The surface covered by this nanobody was made of loops and adjoining stretches of helix, where exposed hydrophobic side chains lay among charged ones, most of them acidic. It belonged to a DUF1871 domain-containing protein from Bacillaceae.

Target sequence: MNPIAKTNLQLADILMGWDPFRIGAGQYDTEMADIIQAVHETDNLETLVRKIRAIFELSFEELLPREEIEPIASALLAVKENSSCDLPFQR

Starting nanobody: QVQLVESGGGLVQPGGSLRLSCAASGFSLSNYQTYWVRQAPGKGPEWLSHMSPSGTKIKYTDSVKGRFTISRDNAKNTLYLQMNSLKPDDTAVYYCVAFRLGYEPLEYWGQGTQVTVSS

Here is the predicted structure of the unmutated complex.
């Protein structure tokens, strides 16, 4: 499995467990695809939070509270950094 | 007082159609996320369809896509589910649900209406 496909599966696993509008986990296929794309577009947590908020606002016409989004956005960025060929380096 | 009341269920043959209604009182459906949910005996709830507050964003689960249609009449404050090409697997209690972030309670449920599809 190529690295991008592996990363996207890990991102999807996280998103499959998230049900902010109580319609059933895994019922957010369109939003999940858009969020995965957004994760690849930025490394900045605040930017990702804003992108995710906009994605859900488009579908649900409500603003998710930041505290609902921030933990999931953090987890998504961590997956991306750990899965890249240029993994975050800490010595 | 806030209430959601479903109606229009009944016994129908496979291939038939039914239209369910959900009349809301005490609040405006146009301010809420609205859903149709069904629960068959011995199974968990299945969230079938969603309509955004403006009514312009609509989604269906795959099992009903193309057969069921959600709609709303704001003047009557009523949500509808048109169900076509009914199958025995559609047998369930059908509920309407209204949900809005930041309000208590977060969601209101109707009492449900029984739909039975049997030859």
């Amino acid at each position: 499995m190529n690295p991008i496909a592996k990363t996207n599966l890990q991102l999807a696993d996280i998103l499959m467990g998230w049900d902010p509008f109580r319609i059933g986990a895994g019922q957010y296929d369109t939003e999940m695809a858009d969020i995965i794309q957004a994760v690849h577009e930025t490394d900045n947590l605040e930017t990702l939070v804003r992108k995710i908020r906009a994605i859900f606002e488009l579908s649900f016409e409500e603003l998710l509270p930041r505290e609902e989004i921030e933990p999931i956005a953090s987890a998504l960025l961590a997956v991306k950094e750990n899965s890249s060929c240029d993994l975050p380096f800490q010595r | 007082q806030v209430q959601l009341v479903e109606s229009g269920g009944g016994l129908v043959q496979p291939g038939g159609s039914l239209r369910l209604s959900c009349a809301a009182s005490g609040f405006s459906l146009s301010n809420y996320q609205t859903y149709w949910v069904r629960q068959a005996p011995g199974k968990g709830p299945e969230w079938l369809s969603h309509m955004s507050p403006s009514g312009t964003k609509i989604k269906y689960t795959d099992s009903v896509k193309g057969r069921f249609t959600i709609s709303r009449d704001n003047a009557k404050n009523t949500l509808y589910l048109q169900m076509n090409s009914l199958k025995p697997d559609d047998t369930a209690v059908y509920y309407c649900v209204a949900f809005r972030l930041g309000y208590e309670p977060l969601e209101y449920w109707g009492q449900g209406t029984q739909v039975t599809v049997s030859s």

All structures and binding outcomes described here were computed, and none was measured. Numbering runs sequentially along each chain, with no antibody scheme applied.

At the start, CDR2 lay against the target's Phe60 and Glu61, CDR3 reached its Phe21, Arg22, Glu62 and Leu64, and CDR1 bridged the two areas. Each variant was made from the best design so far and compared with it.

The Ser52→Tyr variant was predicted to bind the target worse. In CDR2, the serine had packed against the target's Glu61 and hydrogen-bonded to it. No reliable pose emerged with tyrosine, whose hydroxyl sits much farther from the backbone and probably could not reproduce that short-range bond.

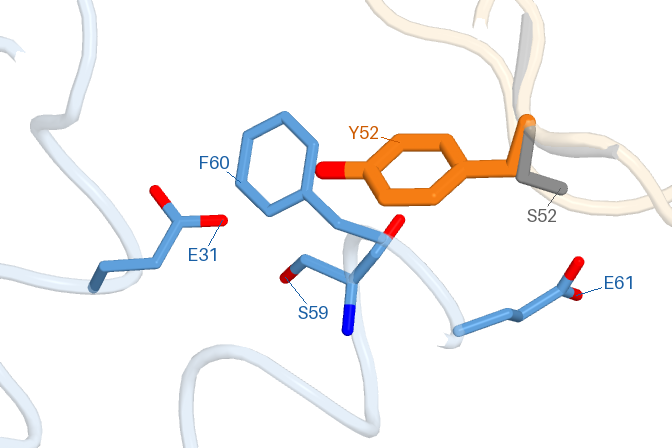
Ser52→Tyr, laid onto the earlier pose, near target Glu31, Ser59, Phe60 and Glu61, with the old side chain gray, the new one orange and target residues blue. Throughout, dashed lines are the polar contacts of just the one model drawn; the text goes by what most predictions agree on, which may be fewer bonds.

The likely effect of His50→Phe/Thr56→Lys/Lys57→Ile was weaker predicted binding. Within CDR2, His50 had rested on the target's Phe60, while Thr56 and Lys57 only grazed the region around its Glu61. The variant could not be placed with confidence, leaving the cause unclear.

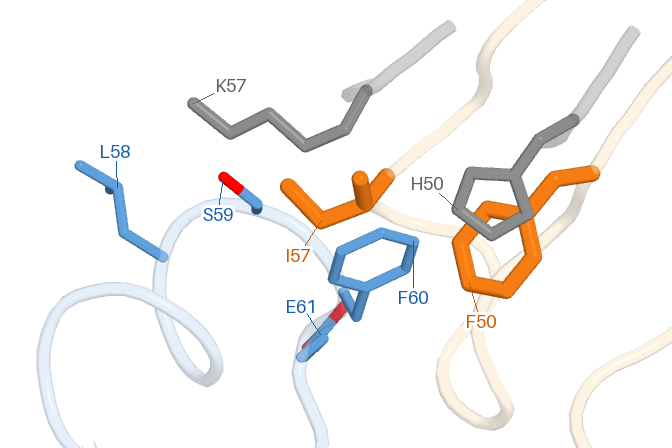
Lys57→Ile and His50→Phe beside target Leu58, Ser59, Phe60 and Glu61.

It seemed from the modelling that Ser54→Arg/Lys59→Leu/Glu107→Trp lowered affinity. Ser54 had hydrogen-bonded to the target's Glu61, while Lys59 and Glu107 had formed salt bridges with its Glu31 and Arg22, respectively. No dependable pose was found, but removing complementary charges from both CDR2 and CDR3 was a plausible cost.

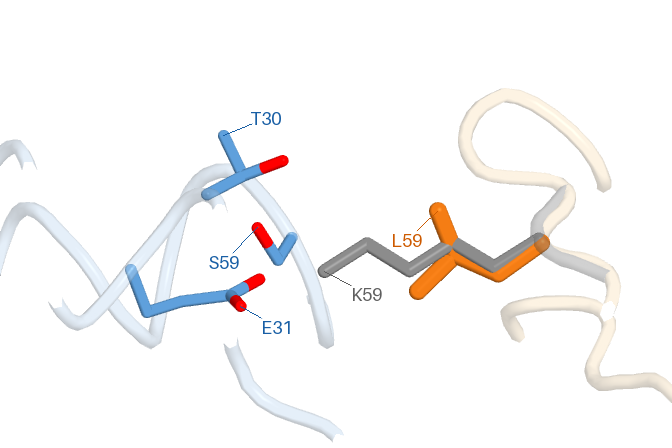
Lys59→Leu, laid onto the earlier pose, near target Thr30, Glu31 and Ser59.

With Leu101→Phe, the nanobody was predicted to bind far better. This CDR3 leucine had packed on the target's Phe21 and Leu64 and made a backbone hydrogen bond to Glu62. Phenylalanine kept these contacts and extended its packing to Pro20, Glu62, Pro65 and Glu68, while neighbouring binder residues shifted their contacts. The broad, flat ring probably covered this partly hydrophobic patch more fully than a branched chain could. The variant became the best design so far.

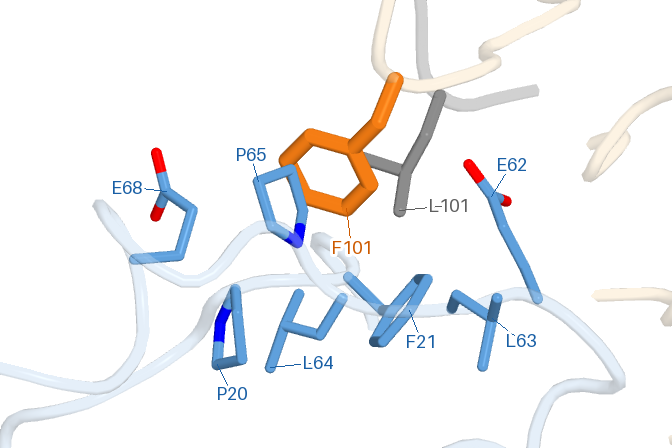
Leu101→Phe among target Pro20, Phe21, Glu62, Leu64, Pro65 and Glu68.

The expected effect of Ser28→Thr/Lys57→Arg/Phe99→Ala was stronger binding. Lys57, which by then reached the target's Glu61 and Leu58 backbone, gave way to an arginine that paired with Glu31, bonded to the Gln27 backbone and lay across Ser59 and Phe60. In CDR3, Ala99 gave up packing on the target's Arg22, which Phe101 took over, and Tyr103 gained contacts with target Arg53 and Pro65. Position 28 made no lasting contact in either form. The edits were carried forward together, their separate contributions unknown.

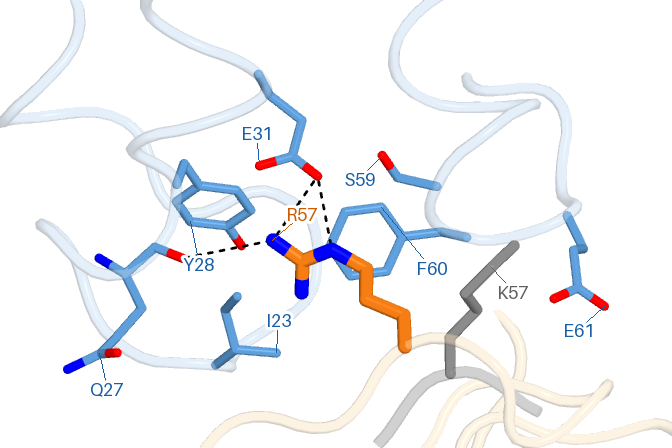
Lys57→Arg near target Gln27, Glu31, Ser59, Phe60 and Glu61.

Arg57→His/Phe101→Met/Gly102→Val appeared to leave predicted affinity far lower. His57 still touched the target's Ser59 but lost the Glu31 salt bridge and the packing on Phe60. Met101 kept the ring's partners, and Val102 added a backbone bond to target Glu62 and packing from there to Pro65. These additions evidently did not compensate, perhaps because the lost charge or aromatic surface mattered more.

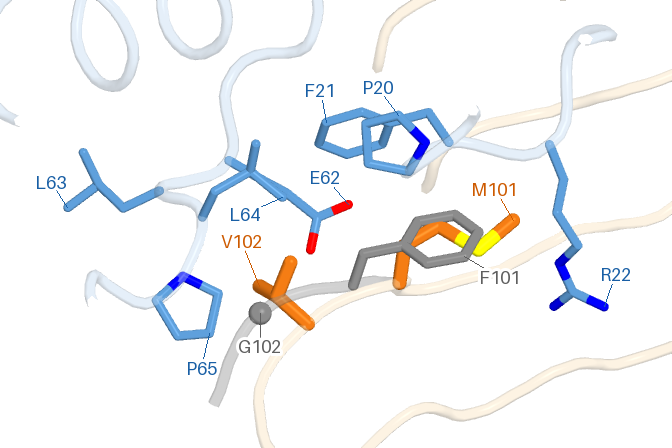
Phe101→Met and Gly102→Val beside target Phe21, Arg22 and Glu62 through Pro65.

The Pro105→Lys variant bound better in the prediction. Proline had made no persistent contact from this part of CDR3, whereas lysine formed a salt bridge with the target's Glu68. Nearby, the binder's Arg100 and Tyr103 gained packing on target Glu62 and Leu63, respectively. A long, positive side chain suited this acidic edge, and removing proline may also have let the loop adjust. The edit was kept.

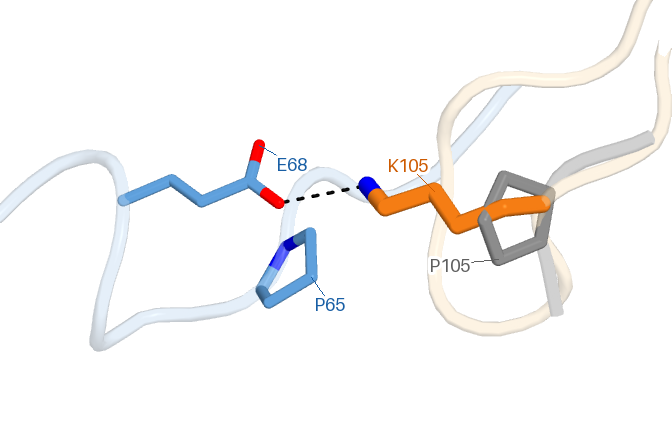
Pro105→Lys near target Pro65 and Glu68.

The computed effect of Thr56→Gly/Arg57→Lys/Glu104→Asp was stronger binding. The restored Lys57 lost arginine's bond to the target's Gln27 but retained its hold on Glu31, Ser59 and Phe60. Gly56 shed a marginal contact. Asp104, replacing a glutamate with no stable partner, sat close to the like-charged target Glu62, normally a liability. However, Arg100 now formed a salt bridge with Glu62, and Tyr103 traded its contacts with target Arg53 and Leu63 for a bond to the Arg66 backbone. This CDR3 rearrangement may have supplied the gain, and all three edits were retained.

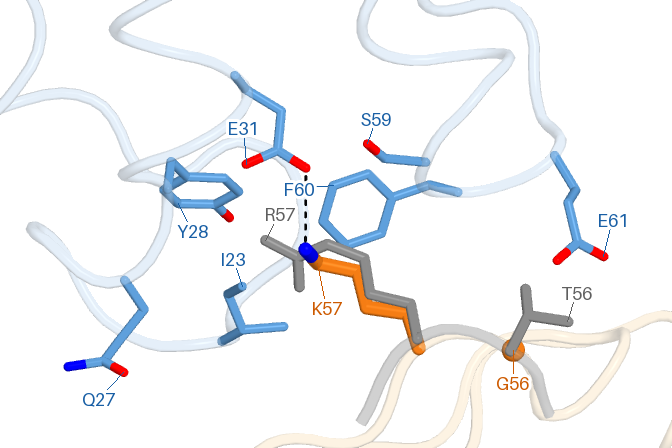
Arg57→Lys and Thr56→Gly near target Gln27, Glu31, Ser59, Phe60 and Glu61.

By the calculation, Ala99→Leu/Phe101→Leu/Lys105→Pro left affinity far lower. Leu99 picked up the packing on the target's Arg22 that Leu101 relinquished. Pro105 could not pair with target Glu68, and Arg100 lost its grip on Glu62. The decline was consistent with undoing two edits that had each helped alone.

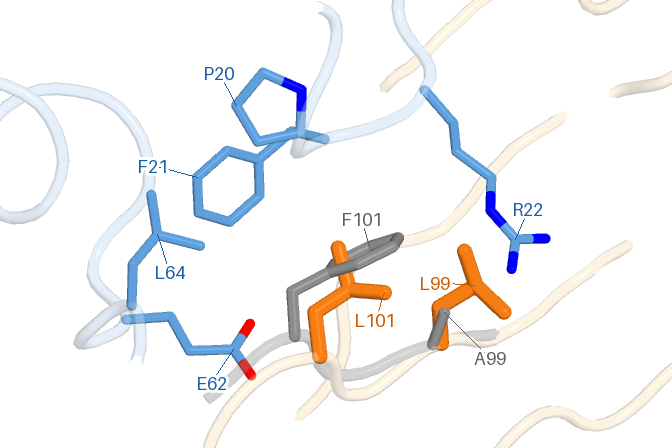
Phe101→Leu and Ala99→Leu near target Phe21, Arg22, Glu62 and Leu64.

The Gln33→Val/His50→Met/Lys57→Thr variant was modelled as a worse binder. In CDR1, Gln33 had packed on the target's Phe21 and Phe60 while hydrogen-bonding to Glu62 and the Phe60 backbone. Valine merely packed on Glu62. Met50 preserved histidine's contacts with target Ile23 and Phe60, while Thr57 exchanged the Glu31 salt bridge for a bond to the Ser59 backbone. The shorter side chains at 33 and 57 probably sacrificed useful polar reach.

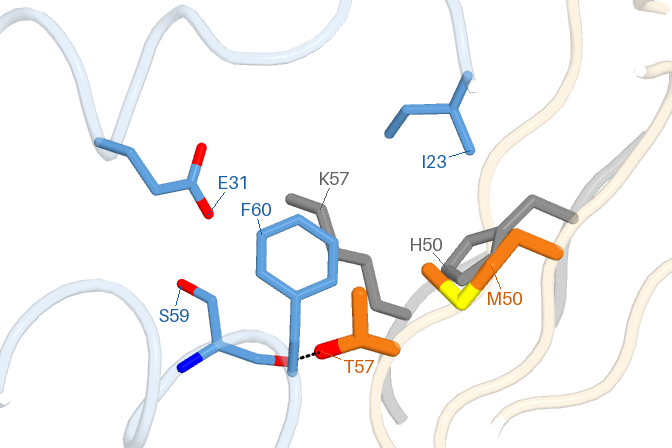
Lys57→Thr and His50→Met beside target Ile23, Glu31, Ser59 and Phe60.

The likely effect of Pro53→Asn/Arg100→Lys/Tyr103→Phe was much weaker predicted binding. Asn53 kept proline's packing on the target's Glu61 and added a backbone bond. Lys100, though still positive, scarcely reached target Glu62. Phe103 packed on target Arg53 and Pro65 but, lacking a hydroxyl, lost the bonds to Glu67 and the Arg66 backbone. These conservative-looking CDR3 edits may therefore have removed important polar links.

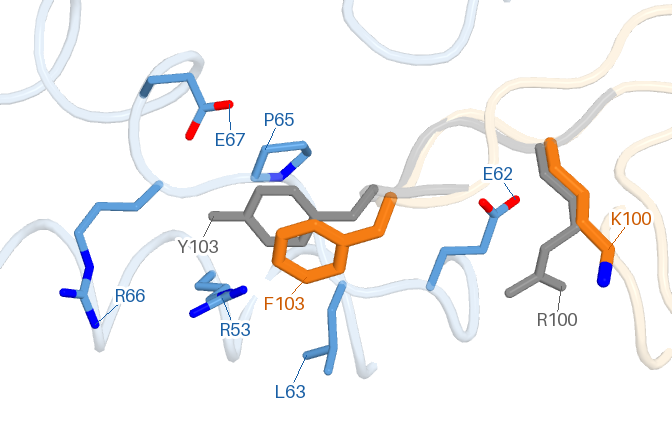
Tyr103→Phe and Arg100→Lys near target Arg53, Glu62, Pro65, Arg66 and Glu67.

It seemed that His50→Val/Lys57→Phe/Phe101→Met left computed affinity far lower. The original residues had covered the target's Ile23, Phe60, Phe21 and Arg22, and Lys57 had paired with its Glu31. With no trustworthy pose, the loss could not be traced to particular contacts.

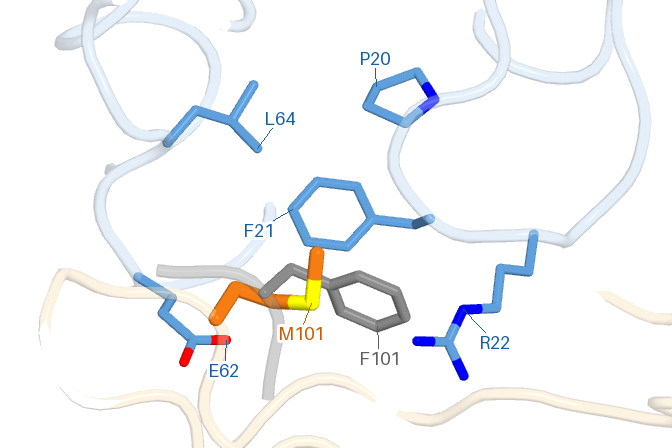
Phe101→Met near target Pro20, Phe21, Arg22, Glu62 and Leu64.

With His50→Phe/Ser52→Tyr/Phe101→Tyr, the design was expected to bind far worse. Tyr101 kept the same partners as phenylalanine. Tyr52 left the target's Glu61 to bond with Glu31 and Ser59 and pack on Ser59 and Phe60. Lys57 lost its own packing there, and Phe50 no longer held target Ile23 or Phe60. Tyrosine could thus be accommodated at 52, but apparently by displacing its neighbours.

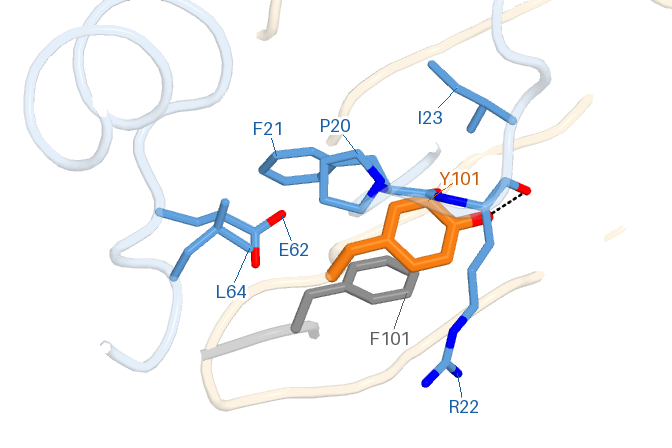
Phe101→Tyr near target Pro20, Phe21, Arg22, Ile23 and Glu62.

The predicted effect of Lys57→Leu/Lys59→Glu/Phe101→Trp was much weaker binding. The edits removed the partner of the target's Glu31, put a negative charge at a position that had brushed its Ile23 and Gln27, and enlarged the ring against its Phe21 and Arg22. No convincing pose resulted, so charge mismatch and crowding remained only possibilities.

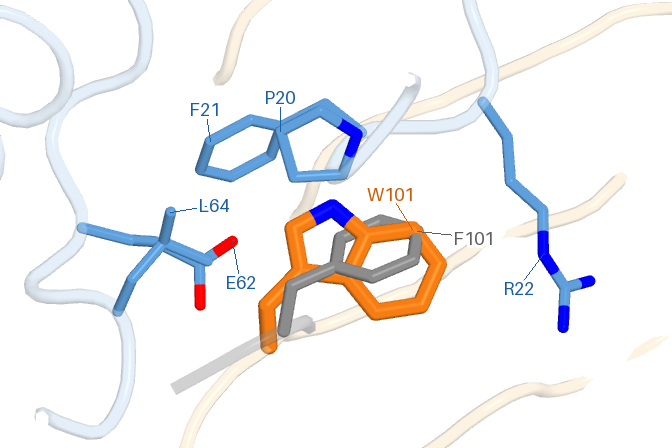
Phe101→Trp, laid onto the earlier pose, near target Phe21, Arg22, Glu62 and Leu64.

Tyr35→Trp appeared to leave modelled affinity far lower. This CDR1 tyrosine had bonded to the backbone of the target's Phe21 and packed on Arg22. Tryptophan kept the bond but lost the packing. Farther away, Lys57 lost target Glu31 and Phe60, and Arg100 lost its packing on Glu62, suggesting that the bulkier ring disturbed how the whole nanobody sat.

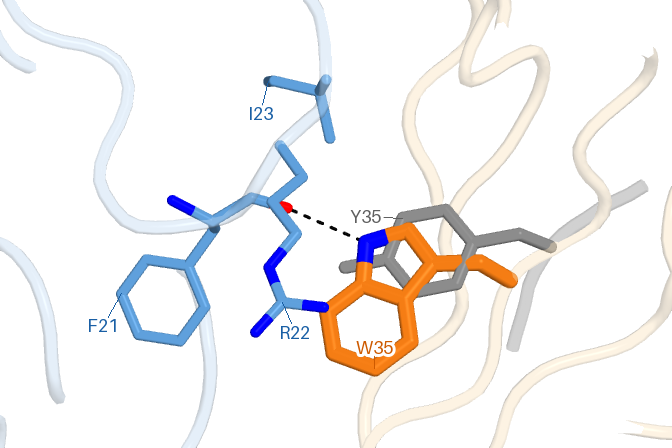
Tyr35→Trp beside target Phe21, Arg22 and Ile23.

The Ser54→His/Arg100→Tyr/Phe101→Asn variant was predicted to bind worse. His54 retained serine's bonds to the target's Glu61 and added packing. Tyr100 rested on target Glu62 without a salt bridge, while Asn101 gained a hydrogen bond to Glu62 but no longer touched Arg22. The new contacts probably did not repay the lost charge pairing and aromatic coverage.

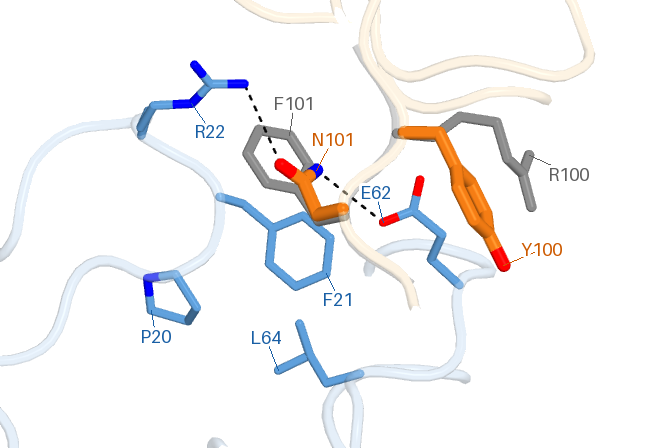
Phe101→Asn and Arg100→Tyr near target Phe21, Arg22, Glu62 and Leu64.

The best design overall carried Ser28→Thr/Thr56→Gly/Phe99→Ala/Leu101→Phe/Glu104→Asp/Pro105→Lys, with position 57 back at lysine. It was predicted to bind far better than the start, through a confidently modelled interface.

Final nanobody: QVQLVESGGGLVQPGGSLRLSCAASGFTLSNYQTYWVRQAPGKGPEWLSHMSPSGGKIKYTDSVKGRFTISRDNAKNTLYLQMNSLKPDDTAVYYCVAARFGYDKLEYWGQGTQVTVSS

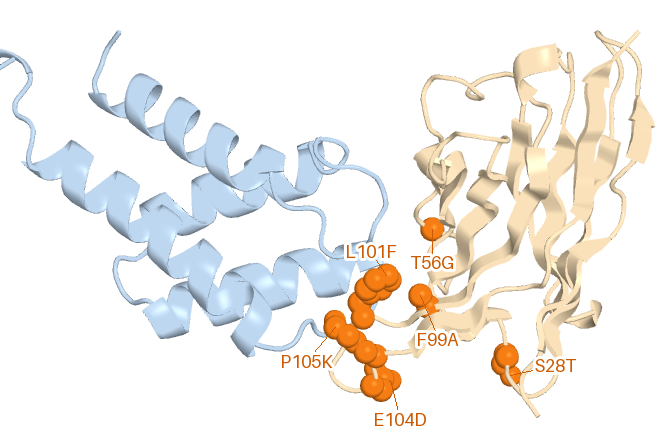
The final complex, with the target pale blue, the nanobody pale orange and side chains that differ from the start as orange spheres.

For this target, the predictions favored a hydrophobic contact flanked by well-placed polar groups. The clearest gains came from phenylalanine at binder position 101, finally resting on the target's Phe21 and Arg22, and lysine at 105, facing its Glu68. Favored designs also paired lysine or arginine at 57 with target Glu31, Arg100 with Glu62, and Glu107 with Arg22. They kept Gln33 and His50 against target Phe60, small hydroxyl-bearing residues at 52 and 54 for Glu61, Tyr35 for the Phe21 backbone, and Tyr103 for Arg66 and Glu67.

The predictions argued most directly against tyrosine at 52 and tryptophan at 35. Replacing Phe101, removing the positive charge at 57, or changing His50 or Arg100 also accompanied weaker predicted binding, though only in combination with other edits. New contacts were a poor guide when they came at the expense of established salt bridges and packing.